Nanobody mutations against GlmU from Haemophilus influenzae

The target was a portion of GlmU, the bifunctional N-acetylglucosamine-1-phosphate uridyltransferase/glucosamine-1-phosphate acetyltransferase of Haemophilus influenzae. The site spanned strands and loops, with valines set among polar and charged residues. The binder was a 113-residue nanobody. All structures and binding effects described here were computed, not measured.

Target sequence: MIYDPARFDLRGTLEHGKDVEIDVNVIIEGSVKLGDRVKIGAGCVLKNVVIGNDVEIKPYSVLEDSVVGEKAAIGPFSRLRPGAELAAETHVGNFVEIKNLSLVKVLKLII

Starting nanobody: QVQLQESGGGLVQPGGSLRLSCAASGTDATFRLAGWYRQAPGKERELVASISSEDGTYYAESVEGRFTISRDNVKNTLYLQMNSLKPEDTAMYYCRDYWTDSWGQGTQVTVSS

Backbone model:
Amino acid sequence: MIYDPARFDLRGTLEHGKDVEIDVNVIIEGSVKLGDRVKIGAGCVLKNVVIGNDVEIKPYSVLEDSVVGEKAAIGPFSRLRPGAELAAETHVGNFVEIKNLSLVKVLKLII
Amino acid sequence: QVQLQESGGGLVQPGGSLRLSCAASGTDATFRLAGWYRQAPGKERELVASISSEDGTYYAESVEGRFTISRDNVKNTLYLQMNSLKPEDTAMYYCRDYWTDSWGQGTQVTVSS
């Protein structure tokens, strides 16, 4: 479901699973793949990312050239820079920037 | 089902070069988002290099300037050019296609005098 299609900016390709929810002011660039039941909060920018099932990306998060494992929770206001790979069930709290992190399992970075 | 097969590994002296290849069998792997990983004995598998659909690249600090990731969309093949090899680069190297969540079986690289 796209909450407001007039405020969804698809600038690339999007493949997605079932029951995906996309809030307002989301920008999709490059090639993006979303699993089932992914939730994308308002103001997020996703560029060249693969997102597993049951992931929640909270508002104003920016993900670029990264991979997110299933059931992870990201944001709000988080940044995944190129090369970031979050293992399944990883939690990244607000105002966190991830750079060059792979194989992060059961890691909580909260403020 | 997609099968990925690495090749090009082997034994090489320090300072040498190798070029790894990863070929997809079948028709579904695209290497739109893909990477090379390595695992040394007793260590966790680590991301070495990745490439995006827009040819953006990432390299681990330990290999930056020495390794180059690339792909050939016509041959559906992912490459890793490894120059100035060091003993610390000794590991099993794996390719991964993120879009299909597929892994190769690995190719051994051994850097020893």

Residues were numbered sequentially along each chain. In the starting model, the binder's L33 in CDR1 lay against target N48 and V49. In CDR2, S52 and S53 met target N48, E54 formed a salt bridge with target K47, and Y58 covered target P82, G83 and N100. In CDR3, R96 paired with target E85, Y98 touched target V67, and W99 rested on target E15, S31, V32 and K33. Framework Y37 and L47 reached target E85 and G83, respectively.

1. With L33->Y in CDR1, the binder was predicted to engage the target better. The leucine had rested on target N48 and V49, whereas the tyrosine lay across V50, D65, S66 and V67 and hydrogen-bonded to the backbone of D65 and S66. The larger ring probably covered this partly hydrophobic patch more fully. This design became the running best.

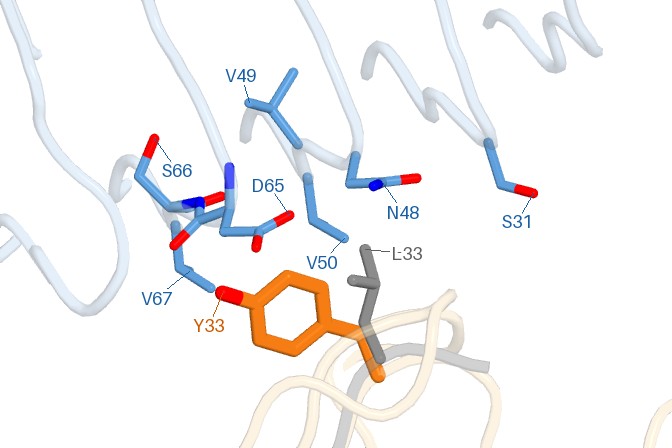
L33->Y, with the old side chain in gray, the new one in orange, and target residues including N48, V50, D65 and V67 in blue. Here and below, any dashes link polar atoms that lie close in one sampled model; a bond that most other predictions lack is treated as absent in the text.

2. Binding under Y58->W in CDR2 was predicted to be impaired. The tyrosine had hydrogen-bonded to target D65 while lying against P82 and G83. The tryptophan design could not be placed reliably, perhaps because the bulkier ring fitted these loops poorly. Y58 stayed.

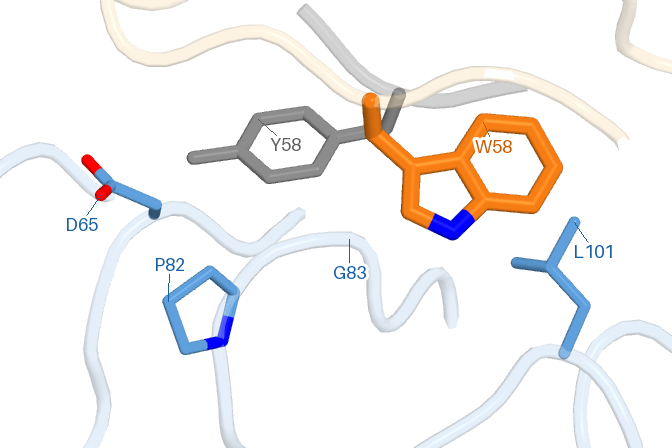
Y58->W beside target D65, P82, G83 and L101.

3. As for S53->N in CDR2, predicted binding suffered. The serine had only grazed target S31 and N48, and the mutant had no dependable binding geometry. Such faint contacts did not explain the loss, and the mutation was dropped.

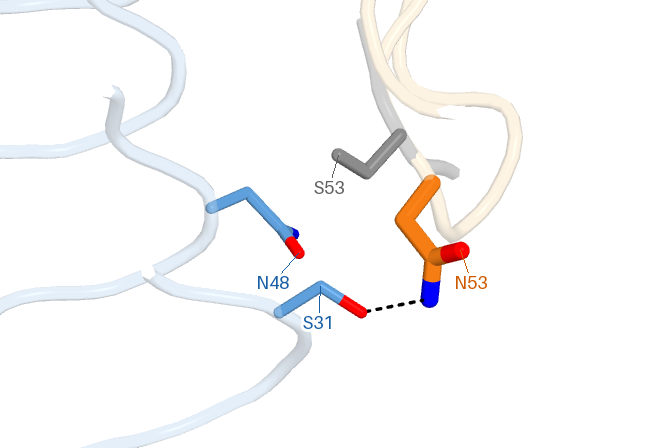
S53->N beside target S31 and N48.

4. When the binder took on Y58->H, its engagement was predicted to be preserved. Like tyrosine, histidine hydrogen-bonded to target D65 and sat against P82 and G83, suggesting that a smaller polar ring could do the same job. With no clear gain, the running best kept Y58.

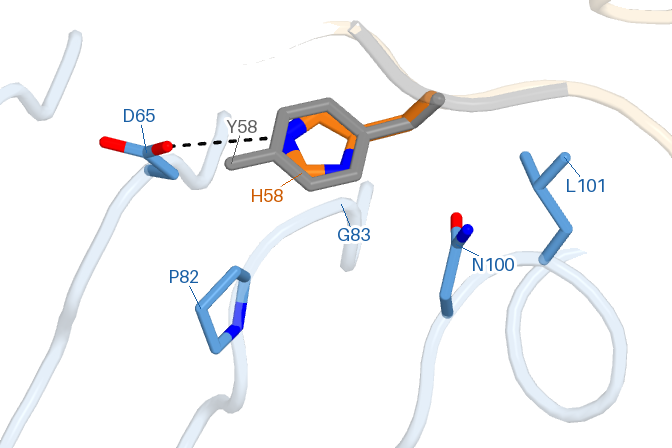
Y58->H with target D65, P82, G83 and N100.

5. Modelled binding under E54->R in CDR2 was severely impaired. The glutamate had touched and hydrogen-bonded to target N48, while the arginine design yielded no trustworthy complex. A long, positive side chain may have been unwelcome near target K47. E54 was retained.

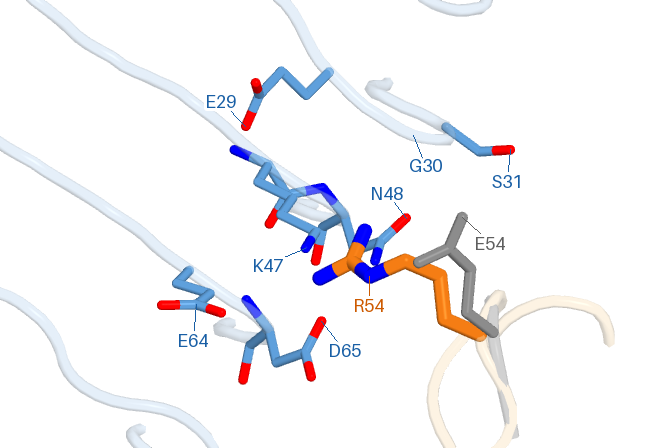
E54->R laid onto the earlier design's pose, with target G30, K47, N48 and D65.

6. In the case of Y58->R, computed binding weakened. Arginine still lay against target P82 and G83 but lost the tyrosine's hydrogen bond and packing with D65. A new hydrogen bond from binder S53 to target N48 apparently did not compensate, and the running best stood.

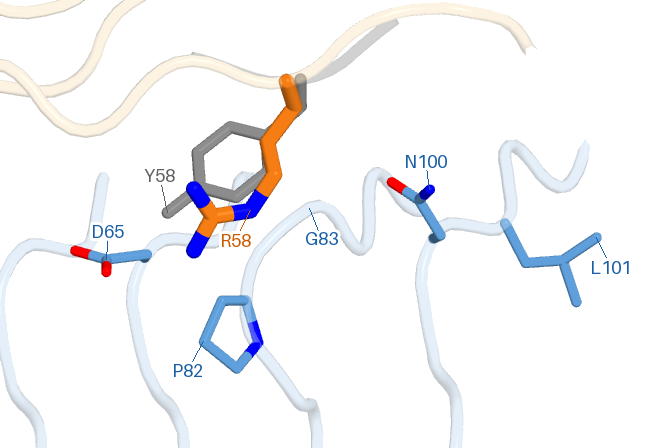
Y58->R with target D65, P82, G83 and N100.

7. With Y33->T in CDR1 and Y98->F in CDR3, the binder was expected to engage far less well. Both tyrosines had contacted target V50 and V67, and Y98 had hydrogen-bonded to target E85. No reliable arrangement emerged. Losing the ring at 33 or the hydroxyl at 98 could have been responsible, and neither mutation was kept.

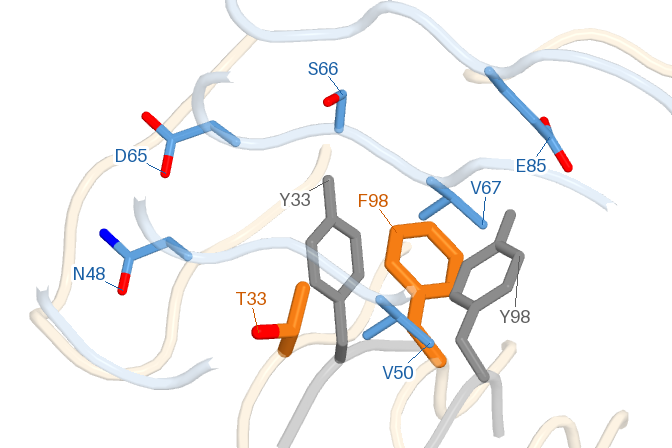
Y33->T and Y98->F with target V50, D65, V67 and E85.

8. Binding under S52->Y in CDR2 and W99->F in CDR3 was predicted to be greatly impaired. S52 had touched target D65. W99 had spread over target S31, V32, K33 and V50 and hydrogen-bonded to E15, as a phenylalanine ring cannot. The mutant's position was uncertain, and possible crowding at 52 could not be separated from lost contact at 99. Both were discarded.

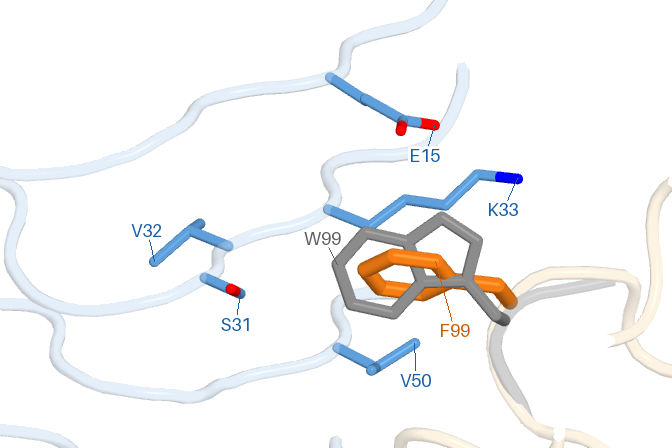
W99->F laid onto the earlier design's pose, with target E15, S31, V32, K33 and V50.

9. For S52->G with Y98->N, predicted binding was essentially unaffected. The glycine gave up target D65 and merely brushed S31 and N48, while the asparagine gave up V67 and E85 and scarcely reached V50. The binder shifted, and its Y37 lost the hydrogen bond to target E85. New hydrogen bonds, from the binder's R32 backbone to target S31 and from Y33 to the target's N48 backbone, may have offset the losses. The running best was unchanged.

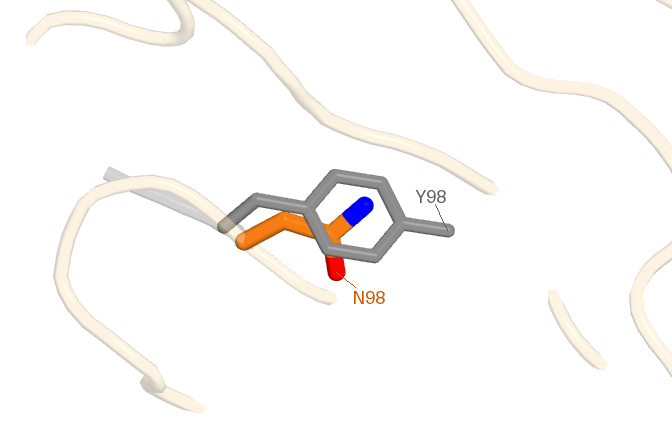
Y98->N, with the old binder laid onto the new pose.

10. Once the binder took on Y58->E, its predicted engagement fell sharply. No credible complex replaced the one in which tyrosine had met target D65, P82 and G83. Glutamate removed the ring and probably brought a repulsive charge near D65, which would explain why it fared worse than arginine. Y58 remained.

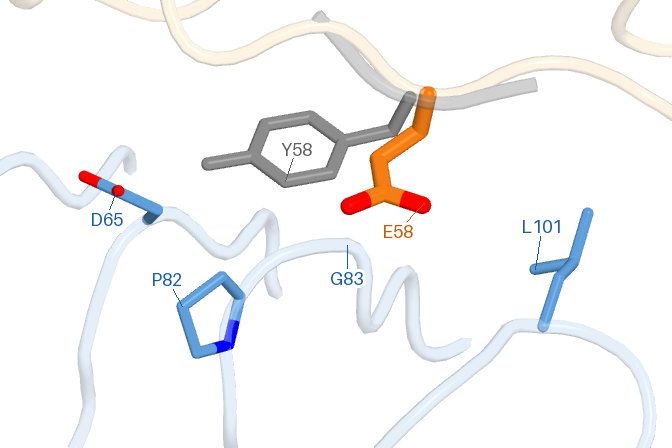
Y58->E beside target D65, P82, G83 and L101.

11. Binding under S52->N and Y98->R was predicted to improve. Where serine had only touched target D65, asparagine hydrogen-bonded to it and leaned on N48. Arginine left target V50, kept V67, and replaced the tyrosine's hydrogen bond to E85 with a salt bridge. Binder S53 also gained hydrogen bonds to target S31 and N48. Both mutations plausibly suited their acidic neighbours, though this design alone could not divide the credit. It became the running best.

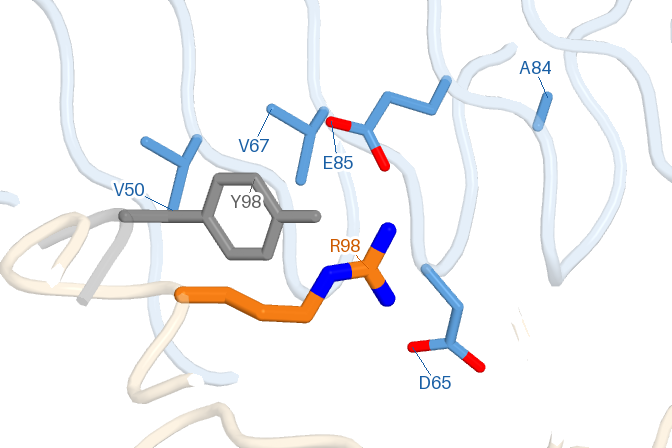
Y98->R with target V50, D65, V67 and E85.

12. As for R32->K in CDR1, computed binding was about the same. Lysine reproduced the arginine's salt bridge with target E15 and its contact with S31, so either positive side chain seemed adequate. The running best kept R32.

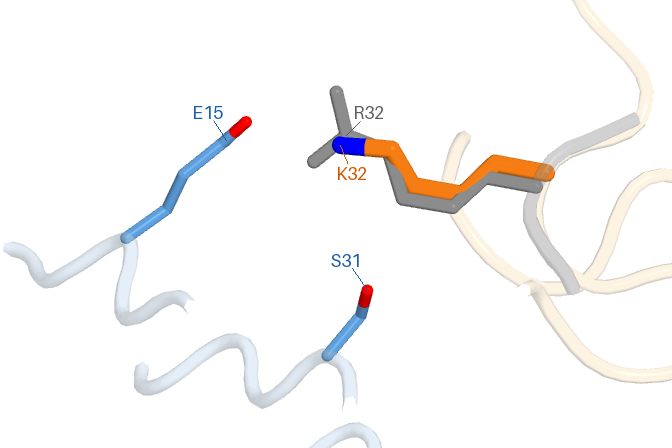
R32->K beside target E15 and S31.

13. With R32->K and R98->Y together, the binder was expected to engage less well. K32 kept the salt bridge to target E15 but no longer rested on S31. Y98 touched target V67 without the arginine's salt bridge to E85. Since R32->K alone had been neutral, the loss pointed to position 98 and its charge pairing. Neither mutation was carried forward.

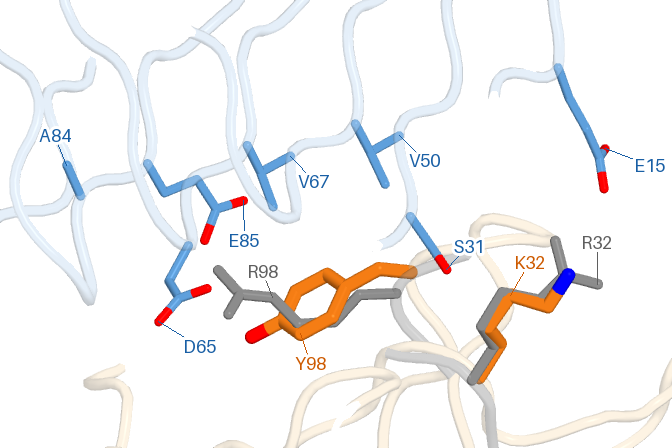
R98->Y and R32->K with target E15, S31, V67 and E85.

14. Modelled binding under E54->D was impaired. Glutamate had contacted target G30 and hydrogen-bonded to N48, but aspartate hardly reached either. The charge was unchanged, so the shorter side chain was the likely cause. E54 stayed.

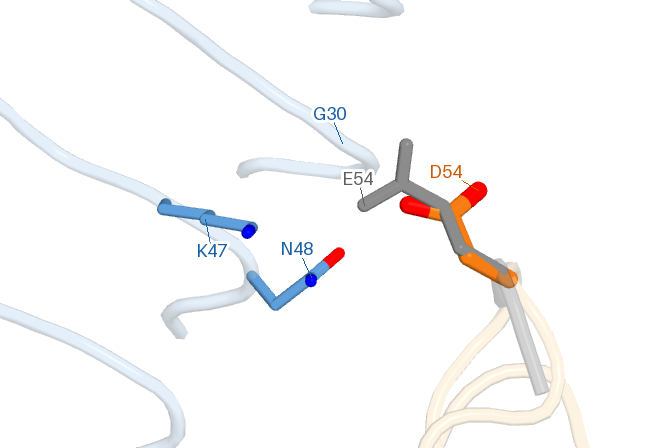
E54->D beside target G30, K47 and N48.

15. In the case of R96->A in CDR3, predicted binding improved greatly. The arginine had formed a salt bridge with target E85, whereas alanine made no lasting contact. Binder Y37 now settled against E85, and Y33 regained target V67. With R98 already paired to E85, another arginine may have crowded the area or concentrated too much positive charge, although the contacts did not fully explain so large a gain. This became the running best.

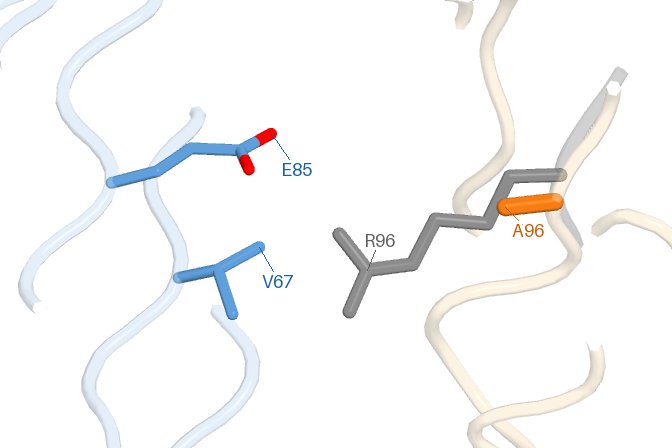
R96->A with target V67 and E85.

16. When the binder took on E54->S, its predicted engagement weakened. The hydrogen bond to target N48 disappeared, and serine found no stable partner. As with aspartate, insufficient reach seemed the likely reason, and E54 was retained.

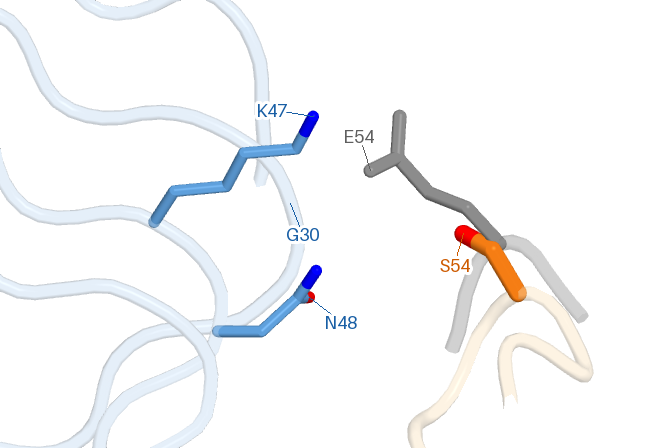
E54->S beside target G30, K47 and N48.

17. Binding under Y33->F was predicted to be preserved. Phenylalanine lost the hydrogen bond to the target's D65 backbone but still covered V50, D65 and V67, and added S66. The ring therefore appeared to matter more than the hydroxyl. The running best kept Y33.

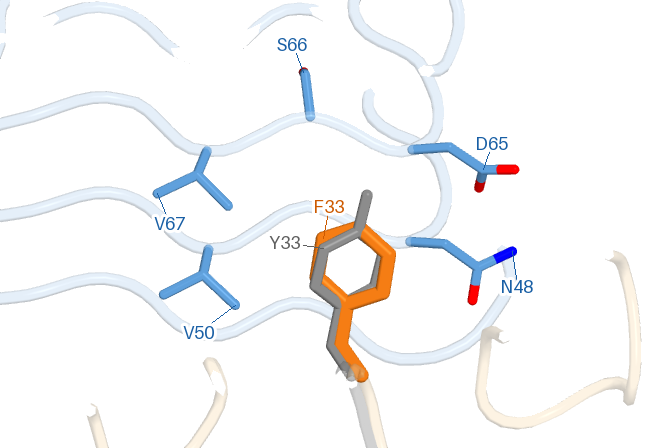
Y33->F with target V50, D65, S66 and V67.

The best design overall was design 15, carrying L33->Y, S52->N, R96->A and Y98->R. It was predicted to bind far better than the starting nanobody, with moderate confidence in the modelled interface.

Final nanobody: QVQLQESGGGLVQPGGSLRLSCAASGTDATFRYAGWYRQAPGKERELVASINSEDGTYYAESVEGRFTISRDNVKNTLYLQMNSLKPEDTAMYYCADRWTDSWGQGTQVTVSS

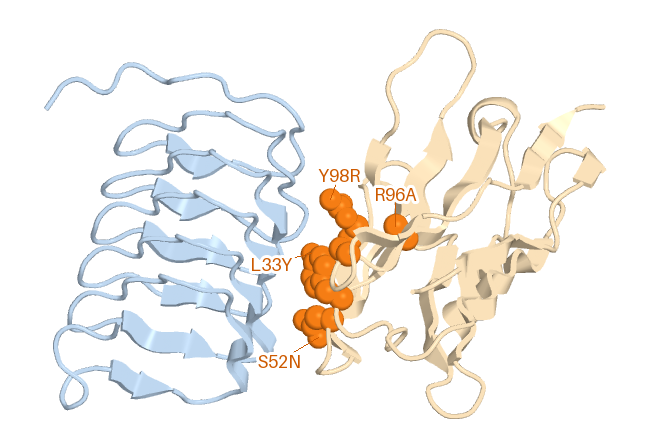
The whole final complex, with the target in pale blue, the binder in pale orange, and side chains that differ from the start as orange spheres.

The predictions favored a binder with rings on the target's nonpolar patches and polar partners around them. Binder position 33 did best with tyrosine or phenylalanine over target V50 and V67, and position 58 with tyrosine or histidine against target P82 and G83. W99 made broad contact around target E15 and K33, although it was never mutated alone. The preferred polar residues were glutamate at 54 to reach target N48, arginine or lysine at 32 for target E15, and arginine at 98 for target E85, accompanied by a small alanine at 96. Serine suited 53, and asparagine at 52 met target D65, though its own benefit was not isolated.

The predictions disfavored tryptophan or the charged residues tried at 58, shorter or positive side chains at 54, asparagine at 53, and keeping arginine at 96 alongside R98. They also argued against Y33->T with Y98->F and S52->Y with W99->F, each assessed only as a pair.